Engineer: The target is a putative glyoxalase/bleomycin resistance protein from Aliivibrio: MTQFEHANLTVPNIDAAIAFLLNAAPDFRIKADQNPEGKQRWVHIGNNTCYFALQEPHDSLTSIDNRKPYQNIAINHIGMIVENLDSIQNKLLSLGYEQNGDITQEKYGRRIYFYDKAHFEWELVEYNSEKEEERYYYE

The starting nanobody, numbered sequentially along its chain, is: EVKLVESGGGLVQPGGSLRLSCAASGSIFKLILMGWYRQTPGKQRDLVADIFLTGLKSYGDSVKGRFTISRDNTKNTVYLQMNSLKPEDTAVYYCYGFSKFATEYWGQGTQVTVSS

The two are predicted to dock like this:
Amino acid sequence: MTQFEHANLTVPNIDAAIAFLLNAAPDFRIKADQNPEGKQRWVHIGNNTCYFALQEPHDSLTSIDNRKPYQNIAINHIGMIVENLDSIQNKLLSLGYEQNGDITQEKYGRRIYFYDKAHFEWELVEYNSEKEEERYYYE
Amino acid sequence: EVKLVESGGGLVQPGGSLRLSCAASGSIFKLILMGWYRQTPGKQRDLVADIFLTGLKSYGDSVKGRFTISRDNTKNTVYLQMNSLKPEDTAVYYCYGFSKFATEYWGQGTQVTVSS
């Protein structure tokens, strides 16, 4: 069966992404954190089935201010299925993370968007059904 | 076992300054994030400032331009320089730490009182 195994992301700050992910995805762990001599640091972070490969821009001229979702040809977001979305939201807000917009309520689930501390955006999704025809039902 | 020890709180007049310190003892690993939260009676803790091991900083809106966070990675210590203090800054200030193993650490808190 085909599965997503990983995504390779350039983020503005690896440690900011780590801190966010470890709070938003309780089953995530750092799988590798390497800083090879003469090369850029990279981190693998995820659970038993999938991970993110995190790196920072190789060129110091790149900043988060240059990233324009929905305007540039790129991946706009990555959504993660989580359980207990209210608990995760409350935890992130109490730690000073910035939520982007309100919770989006759908028939079979809810979505919220958060910035990490370096302003990279993450999407969290909670479904109230395990049935495929319900999870991906869009009116 | 990691223990966060705050110091530097106290009573100060409006317009004055204080410097808080918080050292992480009992561990050889470095915390990826350290910071300060404050709480007034009956309210939730609010972020004052935090700083990553790499130097990236965040500030709460009410303290921007008045407070400066810094850290000494060799001492595993975070500092908060608080200038132009206002009565609204009166609170218990808690040191916060977060490890790459997803462990949260909180200090016992130190009182800051801004009053004439």

How does it sit?

Analyst: Every structure and outcome here comes from computation, not experiment. The binder's CDR2 lies by target Asn13, Asp15, Ala16 and Lys117, with CDR1 touching Ile18. CDR3 covers target Ala19, Leu22, Asn23 and Ile30, and the framework meets Leu95 and Gly96.

Engineer: What do L56E and S99Y do together?

Analyst: They are predicted to be severely damaging. In CDR2, binder Leu56 rests against target Asn13 and Ala118, while Ser99 in CDR3 only grazes target Leu22. The variant has no reliable pose, so its contacts are unknown. Either the new charge or the bulky ring could be responsible.

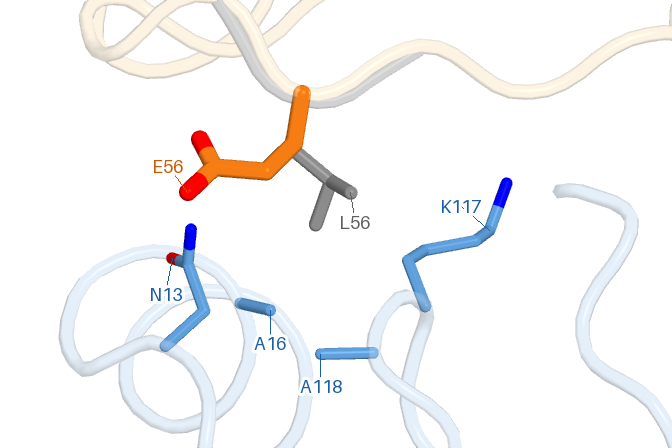
L56E is overlaid on the earlier pose near target Asn13, Lys117 and Ala118, with the old side chain gray, the new one orange and target residues blue. These views use one predicted model apiece and draw its polar contacts as dashes; some don't hold up in repeat predictions, and the text doesn't count them.

Engineer: What about L31F with T54S?

Analyst: That pair is predicted to be advantageous and becomes the parent. Binder residue 31, in CDR1, makes no lasting contact as leucine or phenylalanine. In CDR2, Ser54 keeps threonine's hydrogen bond to target Asn13. These contacts don't explain the gain, and neither substitution can take sole credit.

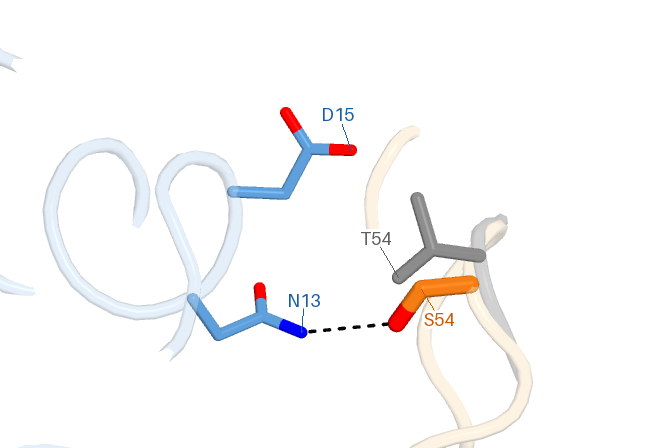
T54S is shown beside target Asn13 and Asp15.

Engineer: And F98L plus K100R, in CDR3?

Analyst: The combination is predicted to be damaging. Binder Phe98 spans target Ala19, Leu22 and Asn23, whereas leucine reaches only Ala19. Arg100 retains lysine's contact with target Ile30 and salt bridge to Asp33, but sits near the like-charged Arg41. Binder Ala102 gains a contact with target Arg29, and binder Glu104 a salt bridge to target Lys91. I suspect these cannot make up for the ring's lost coverage.

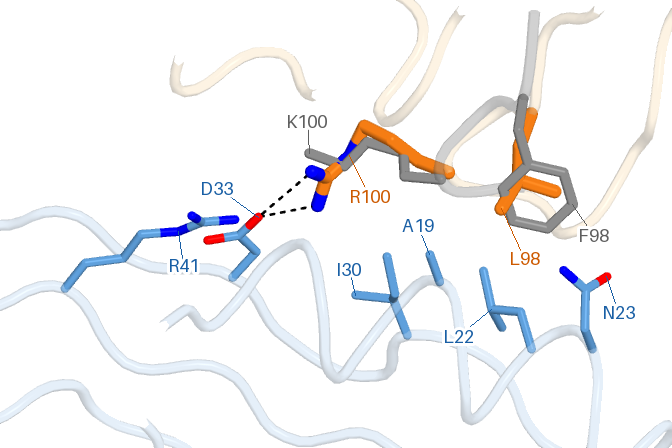
F98L and K100R appear with target Ala19, Leu22, Asn23, Ile30, Asp33 and Arg41.

Engineer: How do F52I and L53Y fare in CDR2?

Analyst: Together they are predicted to be damaging. Binder Phe52 lies across target Asp15, Ala16, Ala19 and Lys117. Isoleucine keeps only the first two, although binder Asp50 now packs against Lys117. Binder residue 53 just brushes Asp15 either way. A flat ring probably suits the small alanines better than a branched chain, but the pairing leaves that uncertain.

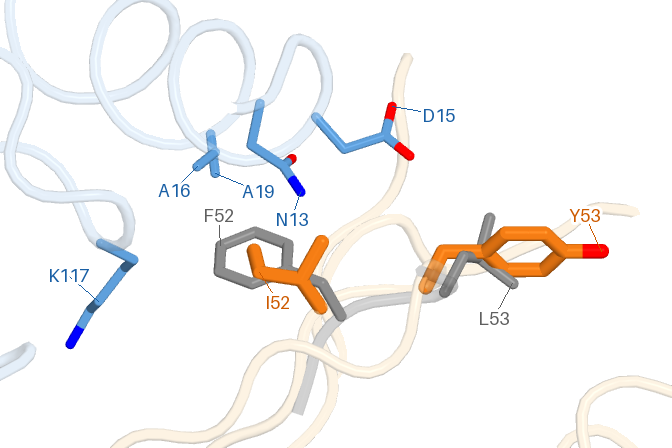
F52I and L53Y are drawn with target Asp15, Ala16, Ala19 and Lys117.

Engineer: Suppose we combine I32V and S58Q?

Analyst: This variant is predicted to be damaging. In CDR1, binder Ile32 touches target Asp15, Ile18 and Ala19, while valine, one carbon shorter, touches only Asp15. In CDR2, Gln58 packs against target Lys117, which serine hardly reaches, and binder Asp50 adds packing there too. The lost nonpolar contact may outweigh those additions.

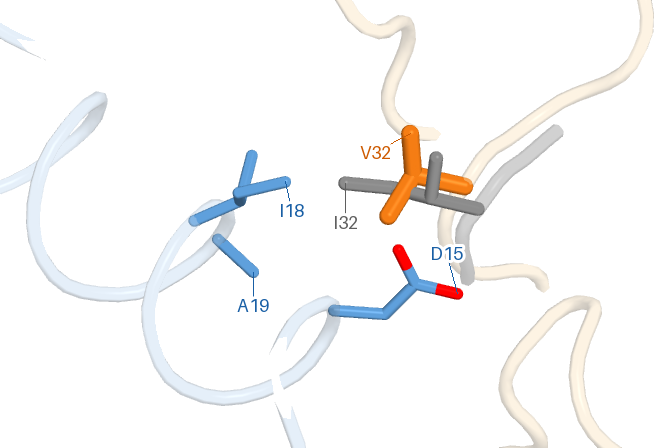
I32V is shown facing target Asp15, Ile18 and Ala19.

Engineer: What does F101T do alone?

Analyst: It is predicted to be advantageous, so Thr101 joins Phe31 and Ser54 in the parent. Neither side chain at this CDR3 position engages the target consistently, leaving the gain unexplained by contacts. An effect on loop shape is possible.

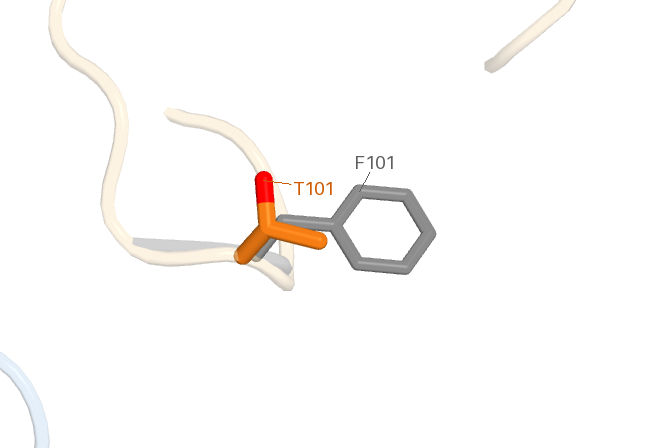
F101T is shown with no target residue close enough to draw.

Engineer: And S54A?

Analyst: Alanine is predicted to be tolerated, with no clear change, and the parent keeps serine. Removing the hydroxyl ends the hydrogen bond to target Asn13, while binder Ile32 picks up target Ala19. That bond appears dispensable, perhaps because water can satisfy Asn13 instead.

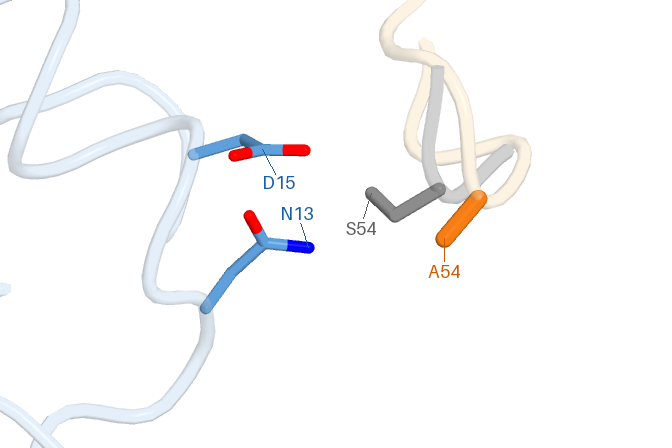
S54A appears next to target Asn13 and Asp15.

Engineer: What happens with S54D and K100R?

Analyst: They are predicted to be tolerated, leaving the parent as it is. Binder Asp54 preserves the bond to target Asn13 but approaches the target's negative Glu56. Arg100, like lysine, touches target Ile30 and pairs with Asp33 near Arg41, and it also packs against Asp33. This suggests that leucine was the costlier half of F98L with K100R.

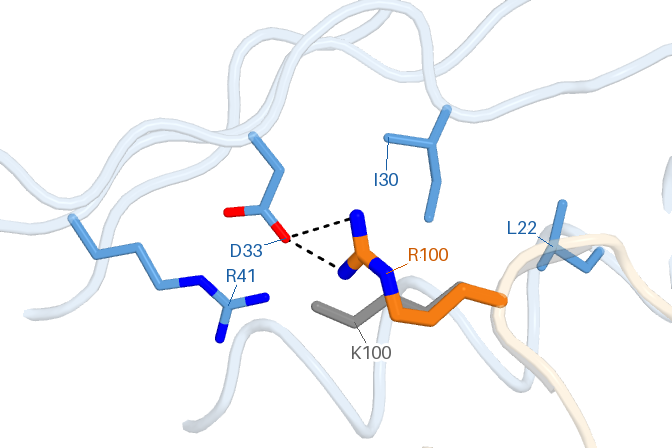
K100R is drawn among target Leu22, Ile30, Asp33 and Arg41.

Engineer: How about D50N, in CDR2?

Analyst: The substitution is predicted to be tolerated, though it is not carried forward. Binder Asp50's salt bridge to target Lys117 becomes a hydrogen bond from asparagine. A neutral polar partner of similar size seems sufficient for this lysine.

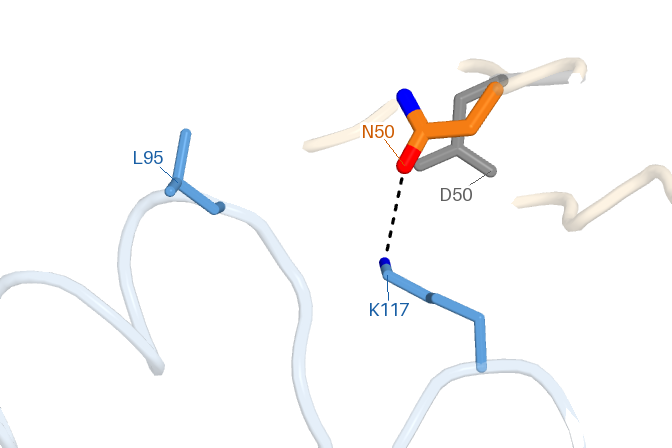
D50N is shown with target Leu95 and Lys117.

Engineer: What if I32V comes with L53F?

Analyst: That pairing is predicted to be damaging. Binder Ile32 touches target Asp15 and Ile18 in this parent, and valine again loses Ile18. Phe53, like leucine, only skims Asp15. Both valine variants suffer, which points to isoleucine's reach, though neither isolates it.

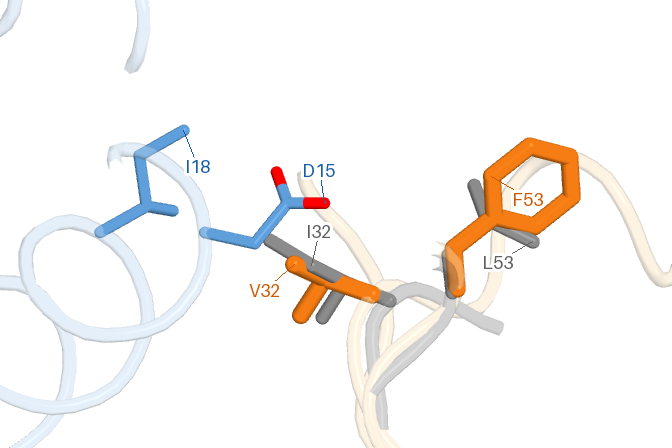
I32V and L53F appear beside target Asp15 and Ile18.

Engineer: And S58T?

Analyst: Threonine is predicted to be tolerated, without displacing the parent. Binder residue 58 goes from grazing target Lys117 to packing against it, plausibly through the added methyl group. The extra contact brings no evident benefit.

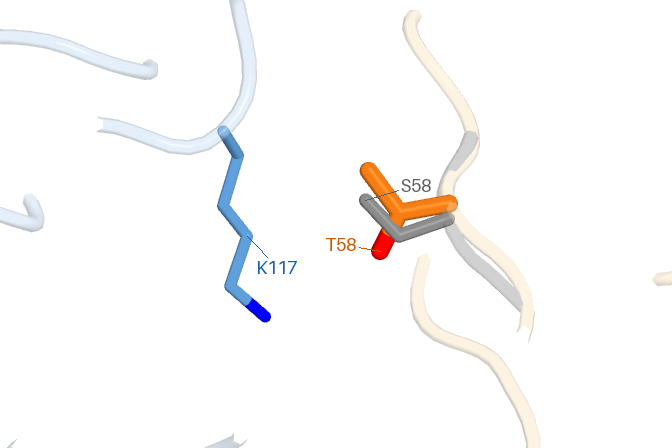
S58T is drawn next to target Lys117.

Engineer: What does F52Y do?

Analyst: It is predicted to be strongly damaging. Binder Tyr52 touches the same target residues as phenylalanine, namely Asp15, Ala16, Ala19 and Lys117, so the contacts don't account for the drop. The added hydroxyl may be crowded or lack a hydrogen-bond partner.

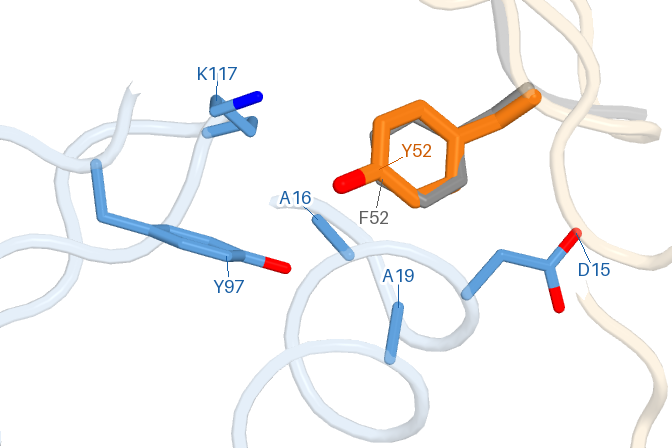
F52Y is shown amid target Asp15, Ala16, Ala19, Tyr97 and Lys117.

Engineer: How does D50R with S54N turn out?

Analyst: The pair is predicted to be very damaging, and the pose changes. Binder Arg50 bonds to the backbone of target Lys117 in place of aspartate's salt bridge. Asn54 keeps the bond to target Asn13 and adds others to Glu56 and the Pro12 backbone. Since position 54 accepts alanine and aspartate, a long positive side chain facing Lys117 is the likelier cause.

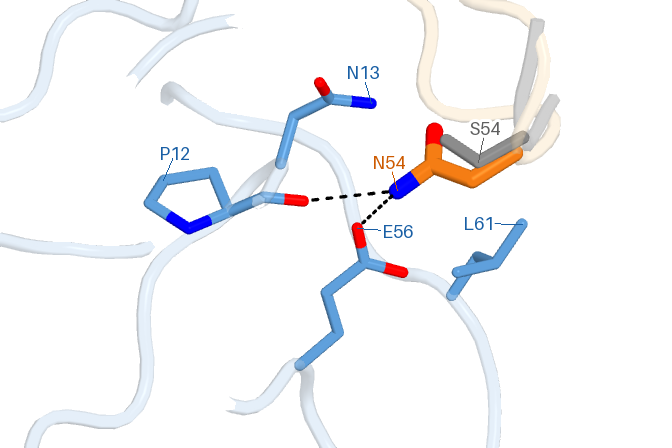
S54N is shown near target Pro12, Asn13, Glu56 and Leu61, with the old binder overlaid on the new pose.

Engineer: What about F52H?

Analyst: Histidine is predicted to be severely damaging as well. No dependable pose emerges, so nothing can be compared with binder Phe52's contacts to target Asp15, Ala16, Ala19 and Lys117. Taken with tyrosine and isoleucine, this suggests the site needs a ring that is both broad and nonpolar.

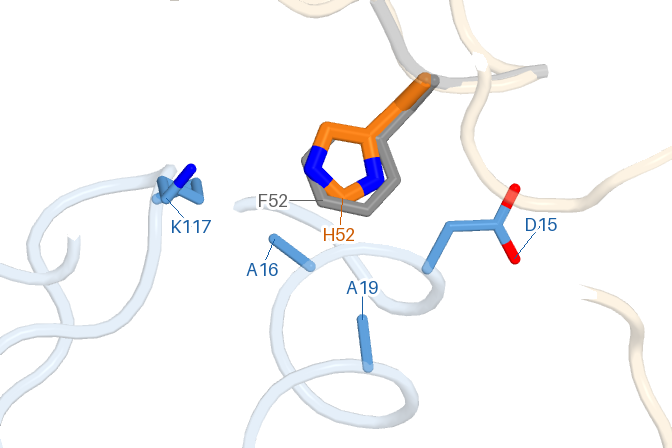
F52H is overlaid on the earlier pose by target Asp15, Ala16, Ala19 and Lys117.

Engineer: And S58I with E104T?

Analyst: These are predicted to be damaging together. Binder Ile58 packs against target Lys117 more than serine does. In CDR3, Glu104 lightly touches target Asn23, Lys91 and Leu95, but threonine makes no lasting contact, and binder Tyr96 loses Leu95. A loosening around Leu95 could explain the result, though Ile58 may contribute.

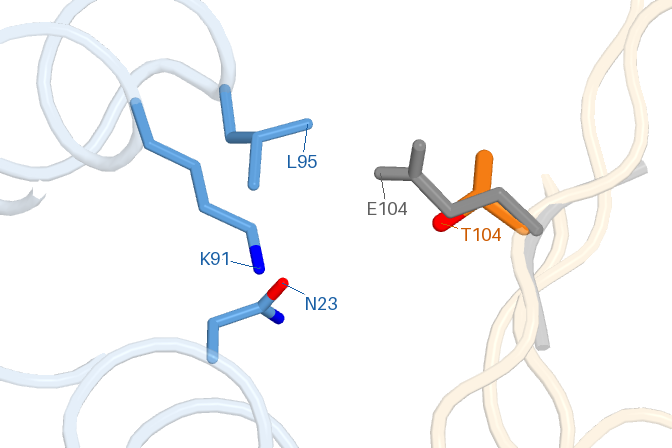
E104T appears with target Asn23, Lys91 and Leu95.

Engineer: Which design is best overall?

Analyst: The one carrying L31F, T54S and F101T is predicted to be far better than the start, with a confidently modelled interface. Its sequence is: EVKLVESGGGLVQPGGSLRLSCAASGSIFKFILMGWYRQTPGKQRDLVADIFLSGLKSYGDSVKGRFTISRDNTKNTVYLQMNSLKPEDTAVYYCYGFSKTATEYWGQGTQVTVSS

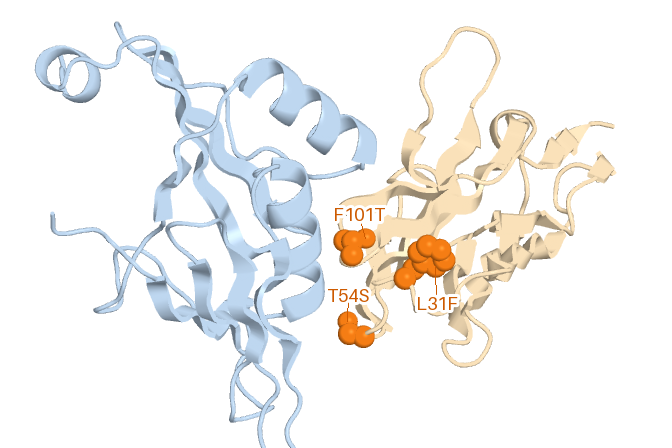
The final complex shows the target in pale blue, the binder in pale orange and side chains that differ from the start as orange spheres.

Engineer: So what does this target want from a binder?

Analyst: The predictions favor nonpolar coverage of the target helix from Asp15 to Asn23. The evidence is firmest for binder Phe52, while support for Phe98 and Ile32 comes from paired substitutions. Binder Tyr37, Leu47 and Tyr96 cover target Leu95 and Gly96 in the model, but remain untested.

Around that core, the predictions favor aspartate or asparagine at binder position 50 for target Lys117, lysine or arginine at 100 for target Asp33, and small side chains at 54 and 58. Phe31 and Thr101 belong to the best design despite making no lasting contact. The predictions disfavor polar rings at 52 and, less certainly, smaller side chains at 32, 52 or 98, arginine at 50, and the pairs L56E with S99Y and S58I with E104T.